Client: A cysteine, the second of a closely spaced pair, sits in the binding site of this putative selenoprotein from Halosimplex. The target sequence is: MTTVTLTYCVPCGFRERALDTQQAILTSLEGQIDRFELVMGDHGVFRVEVGDEIVYDKERDTFDIDAIVRTVRGEL

The starting antibody Fv, numbered sequentially along each chain, is: VH: EVQLVESGGGLVQPGGSLRLSCAASGYTITRYYMHWVRQAPGKGLEWIGGIDVDDGYAIFSPKFKGRFTISADTSKNTAYLQMNSLRAEDTAVYYCARQGYDLPIDYWGQGTLVTVSS VL: DIQMTQSPSSLSASVGDRVTITCRASSSSINIEAHWYQQKPGKAPKLLIYSTNKLQSGVPSRFSGSRSGTDFTLTISSLQPEDFATYYCQQQYSGSTFGQGTKVEIK

Consultant: Every structure and binding change here is computed from predicted interfaces, not measured. That Fv is our baseline until a mutant improves on it.

Client: What happens with heavy D55→E and Y101→M?

Consultant: Heavy D55 in CDR-H2 forms salt bridges with target R17 and K58 and touches F63. Heavy Y101 in CDR-H3 rests on target C12 and F14 and hydrogen-bonds to K58. The mutant is a poorer predicted binder. It has no reliable placement, so neither edit can be singled out.

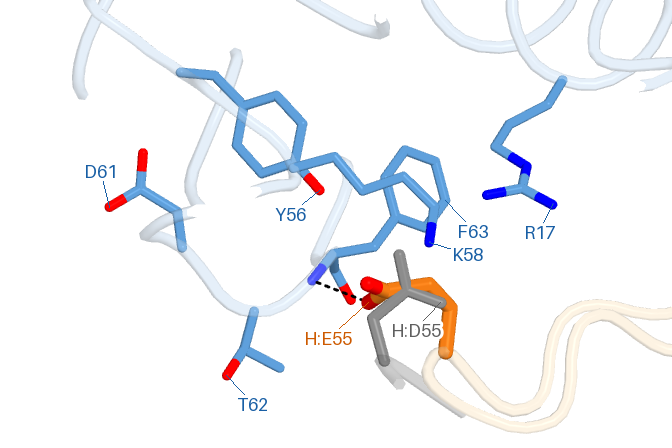
Heavy D55→E is shown with the old side chain gray, the new one orange, and target residues including R17, K58 and F63 blue. In every panel, a dashed line is a polar contact in that particular model; some don't hold up in repeat predictions, and the text doesn't count them.

Client: And heavy D52→T with Y57→R?

Consultant: Both sit in CDR-H2, where D52 pairs with target R17 and K58, and heavy Y57 lies against target R17 and F63. Together the edits are predicted to be harmful. The new contacts are uncertain, but removing an acid and adding a base plausibly suits this positive patch badly.

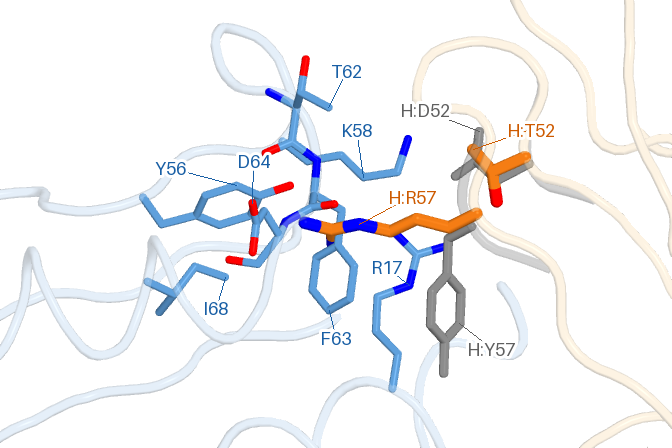
Heavy Y57→R and D52→T are overlaid on the baseline pose near target R17, K58 and F63.

Client: What about heavy Y33→T and Y57→L with light Y93→S and S94→R?

Consultant: Heavy Y33 in CDR-H1 touches target F14 and hydrogen-bonds to the C12 backbone, while heavy Y57 covers target R17 and F63. In CDR-L3, Y93 meets target V10 and R15, and light S94 hydrogen-bonds to that arginine. This is a poorer predicted binder, with no dependable pose. Losing several rings at once may remove too much packing surface.

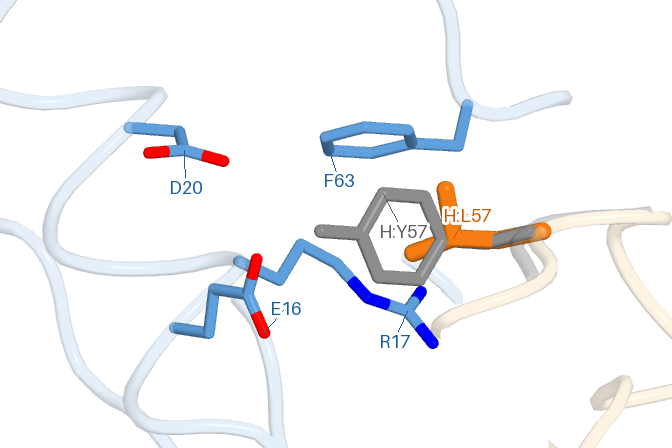
Heavy Y57→L is superimposed on the baseline pose beside target R17 and F63.

Client: How about heavy Y33→W, D55→Y and Y101→K with light N31→I?

Consultant: The original heavy tyrosines meet target C12 and F14, heavy D55 pairs with target R17 and K58, and light N31 in CDR-L1 touches target V10. The set is predicted to be harmful. Its geometry is unclear, though losing an acid and adding a lysine near target K58 could be unfavorable.

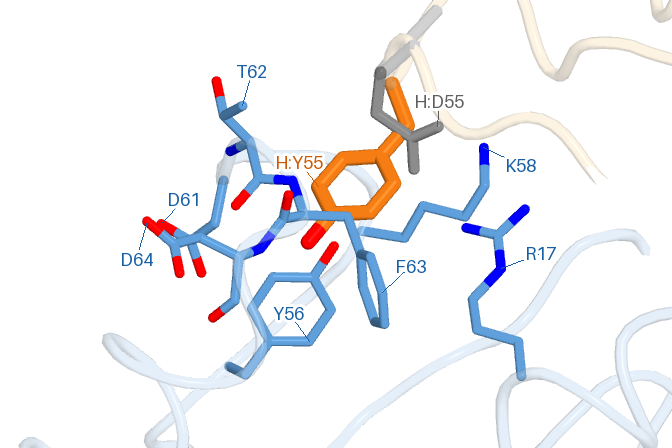
Heavy D55→Y is laid onto the baseline pose among target R17, K58 and F63.

Client: Suppose we take heavy D54→N, Y57→V and Y101→F with light Y93→R.

Consultant: Heavy D54 in CDR-H2 only grazes target K58, to which heavy Y101 hydrogen-bonds. Heavy Y57 leans on target R17 and F63, and light Y93 on target V10 and R15. The result is a poorer predicted binder that cannot be placed with confidence. Repulsion between the new arginine and target R15 is one possible cause.

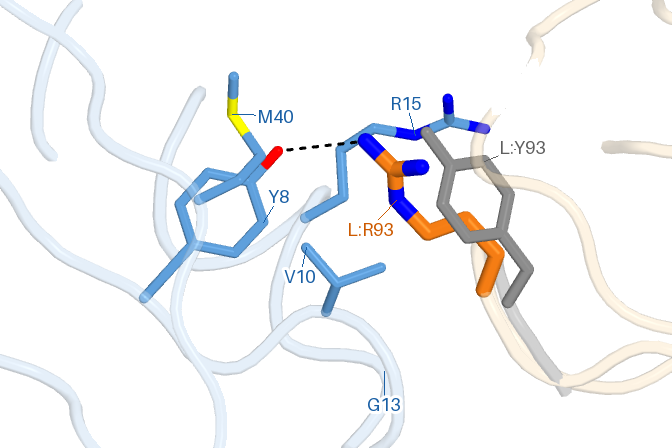
Light Y93→R appears with target V10, R15 and M40.

Client: What of heavy Y33→Q, D55→E and Y101→H with light Y93→L?

Consultant: These replace the heavy rings on target F14, the acid facing target R17 and K58, and the light ring on target V10 and R15. The combination is predicted to be harmful. Without a trustworthy pose, contacts cannot explain why.

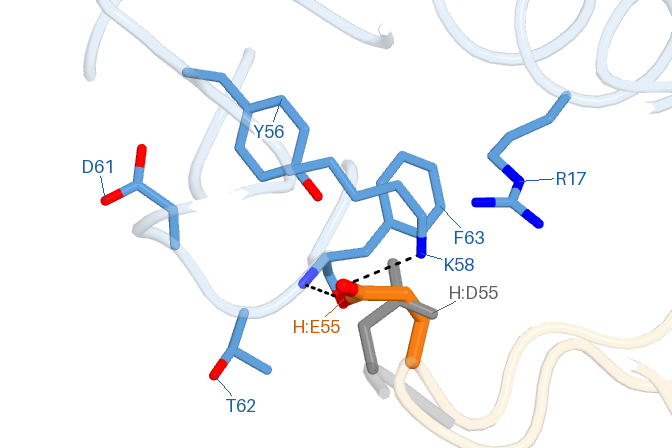
Heavy D55→E is drawn beside target R17, Y56, K58 and F63.

Client: And heavy Y57→I with Y101→E?

Consultant: The first tyrosine lies on target R17 and F63, and the second meets target C12, F14 and K58. Replacing them gives a poorer predicted binder. The arrangement is unresolved, but a carboxylate would probably be costly to bury against cysteine and phenylalanine.

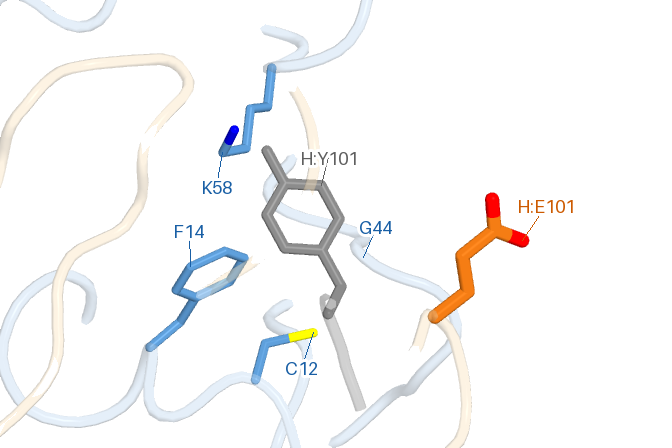
Heavy Y101→E is shown with target C12, F14, G44 and K58.

Client: What do heavy D102→H and light S94→Y do?

Consultant: Heavy D102 in CDR-H3 sits against target P11, and light S94 hydrogen-bonds to target R15. The pair is predicted to be harmful. Both replacements are bulkier, so crowding is conceivable, but there is no firm pose to confirm it.

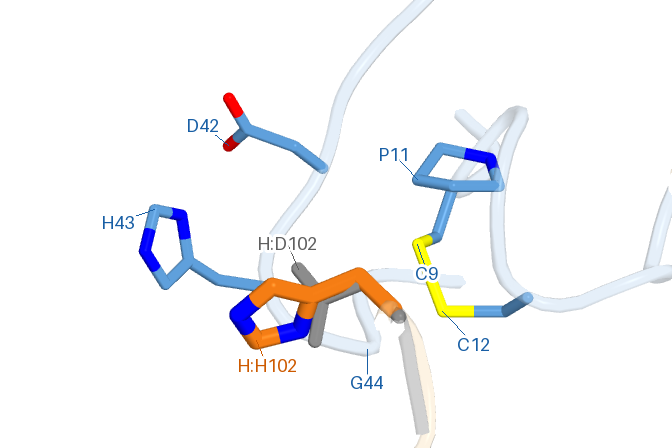
Heavy D102→H appears near target P11, D42 and H43.

Client: How do light N31→H and S96→T fare?

Consultant: Light N31 touches target V10, while light S96 in CDR-L3 has no consistent contact. This mutant is a better predicted binder, and both edits enter the baseline. Light H31 keeps target V10 and also reaches M40, whereas light T96 stays uninvolved. Elsewhere, heavy R31 pairs with target E59, heavy Y101 packs against target K58, and light D1 approaches the like-charged target E16. The histidine ring likely covers the nonpolar patch more fully, though its effect is not isolated.

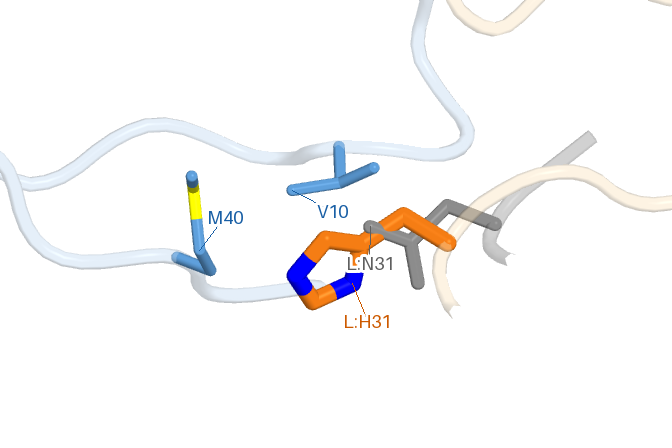
Light N31→H is drawn with target V10 and M40.

Client: What about heavy Y33→I and G100→E with light S29→D and Q92→H?

Consultant: Heavy Y33 now rests just on target F14, and light Q92 in CDR-L3 hydrogen-bonds to the target P11 backbone. Heavy G100 in CDR-H3 and light S29 in CDR-L1 make no lasting contact. The set is predicted to be helpful, and the baseline takes all four edits. Light H92 preserves the backbone bond, heavy I33 only brushes target C12 and F14, and heavy Y101 shifts its packing from target K58 to G44. Neither new acid finds a steady partner, so the contacts leave the gain largely unexplained.

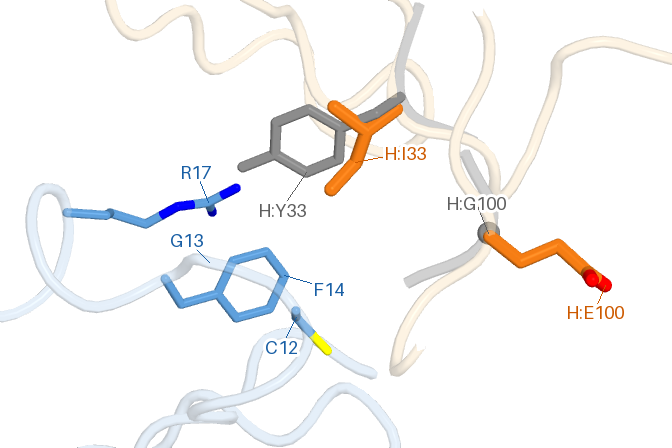
Heavy Y33→I and G100→E are shown with target C12, G13, F14 and R17.

Client: And heavy R31→K with A58→T?

Consultant: In the current baseline, neither R31 in CDR-H1 nor A58 in CDR-H2 steadily touches the target. The mutant is a better predicted binder and becomes the baseline. The new side chains also lack steady contacts, but heavy I33 settles onto target F14, heavy D52 packs against target K58, and heavy D55 hydrogen-bonds to target Y56. Light S94 loses its packing with target R15. An indirect adjustment of the loops may be responsible.

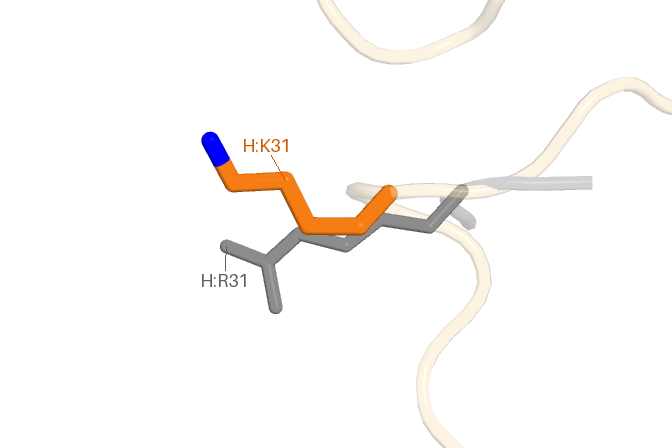
Heavy R31→K is shown with no target residue close enough to draw.

Client: What follows from heavy Y57→D and light Y93→L?

Consultant: Heavy Y57 covers target R17 and F63, and light Y93 covers target V10 and R15. This is a far poorer predicted binder. Heavy D57 keeps its neighbors and adds a salt bridge to target R17, and light D29 gains one to target R15. However, light L93 loses target V10, light H31 loses target M40, and light H92 loses target G13. New charge pairs apparently do not repay the loss of broad aromatic packing.

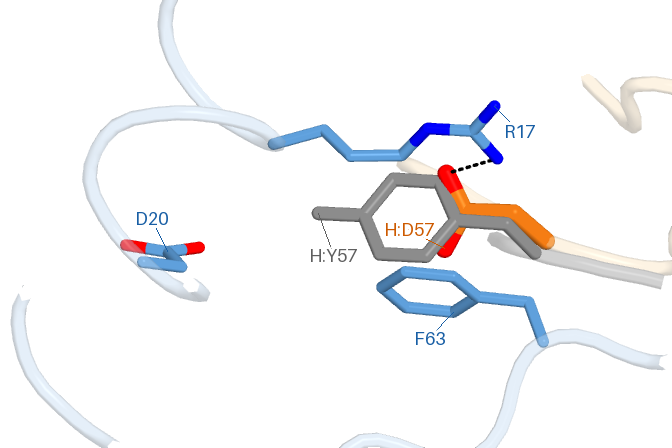
Heavy Y57→D appears beside target R17, D20 and F63.

Client: How about heavy D55→M with light G95→A?

Consultant: Heavy D55 now pairs with target R17, hydrogen-bonds to Y56, nestles against K58, T62 and F63, and bonds backbone to backbone with F63. Light G95 in CDR-L3 skims target E16. These edits are predicted to be very harmful. No reliable pose emerges, but methionine cannot reproduce a carboxylate's polar bonds, which probably contributes.

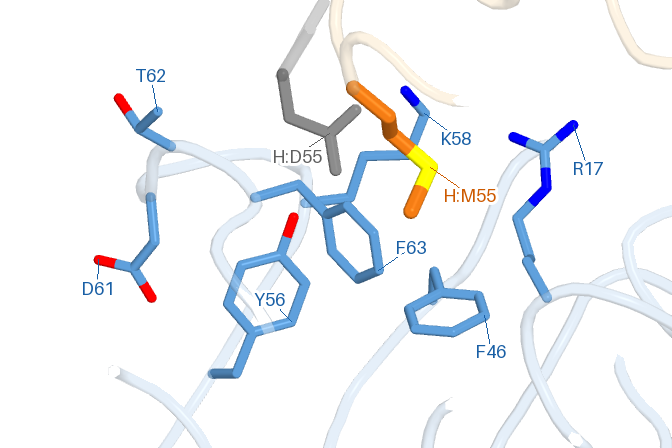
Heavy D55→M is drawn among target R17, Y56, K58 and F63.

Client: And heavy D52→E with light H92→Y?

Consultant: Heavy D52 bridges target R17 and K58, while light H92 bonds to the target P11 backbone and touches G13. A much poorer predicted binder results. Heavy E52 retains the salt bridges and reaches target F14, but light Y92 hardly meets target P11. Heavy I33 loses target F14, heavy Q99 its bond to the target C12 backbone, and light H31 target M40, despite new salt bridges elsewhere. The larger side chains may push the antibody off the cysteine-bearing segment.

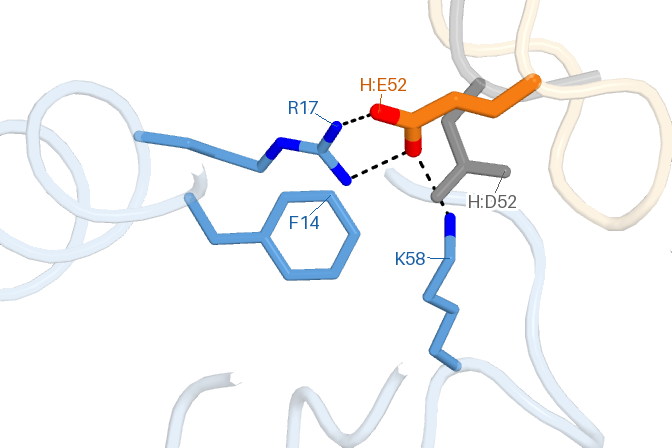
Heavy D52→E is shown with target F14, R17 and K58.

Client: What about heavy I59→K and light Y93→H?

Consultant: Heavy I59 in CDR-H2 touches target E16, and light Y93 lies over target V10 and R15. The pair is predicted to be harmful. Heavy K59 gains a salt bridge to target E16 and light H93 hydrogen-bonds to target R15, but light H93 and H31 no longer pack against target V10, and the M40 contact goes too. Again, polar gains seem not to offset lost nonpolar cover.

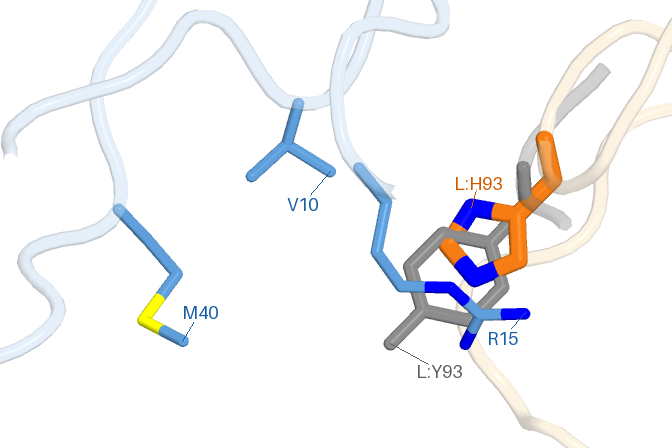
Light Y93→H appears with target V10, R15 and M40.

Client: How do heavy D55→N and I59→A compare?

Consultant: Heavy D55 holds its network around target R17, Y56 and F63, and heavy I59 rests on target E16. The mutant is a far poorer predicted binder. Heavy N55 keeps only the backbone bond to target F63, and heavy A59 loses contact. Heavy I33 and light H31 also slip off target F14 and M40, respectively. Asparagine is nearly aspartate's size, which suggests the charge matters, although the alanine may share the blame.

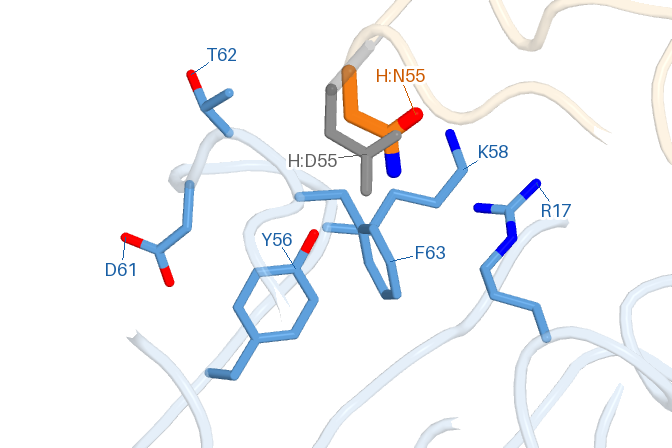
Heavy D55→N is drawn near target R17, Y56, K58 and F63.

Client: Which design comes out best overall?

Consultant: The baseline carrying heavy R31→K, Y33→I, A58→T and G100→E with light S29→D, N31→H, Q92→H and S96→T. It is a far better predicted binder than the start, with a confidently modelled interface. Its sequence is: VH: EVQLVESGGGLVQPGGSLRLSCAASGYTITKYIMHWVRQAPGKGLEWIGGIDVDDGYTIFSPKFKGRFTISADTSKNTAYLQMNSLRAEDTAVYYCARQEYDLPIDYWGQGTLVTVSS VL: DIQMTQSPSSLSASVGDRVTITCRASSSDIHIEAHWYQQKPGKAPKLLIYSTNKLQSGVPSRFSGSRSGTDFTLTISSLQPEDFATYYCQQHYSGTTFGQGTKVEIK

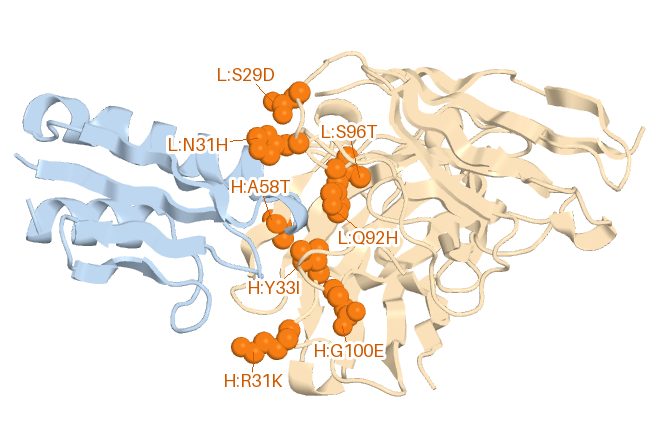
The whole final complex shows the target in pale blue and the binder in pale orange, with side chains that differ from the start as orange spheres.

Client: So what does this target want from a binder?

Consultant: The predictions favor short acids at heavy 52, 54 and 55, facing the patch formed by target R17 and K58. They favor tyrosines at heavy 57 over target R17 and F63, at heavy 101 over target C12 and F14, and at light 93 over target V10 and R15. Histidine suits light 31, beside target V10 and M40, and heavy 33 can do without a ring. Light H92, heavy Q99 and heavy D102 supply hydrogen bonds to the target backbone.

Because every mutant combines edits, these preferences are inferences. The predictions argue against lengthening or neutralizing heavy D52 and D55, putting a bulkier ring at light 92, or trading the packing around target V10 and M40 for extra salt bridges.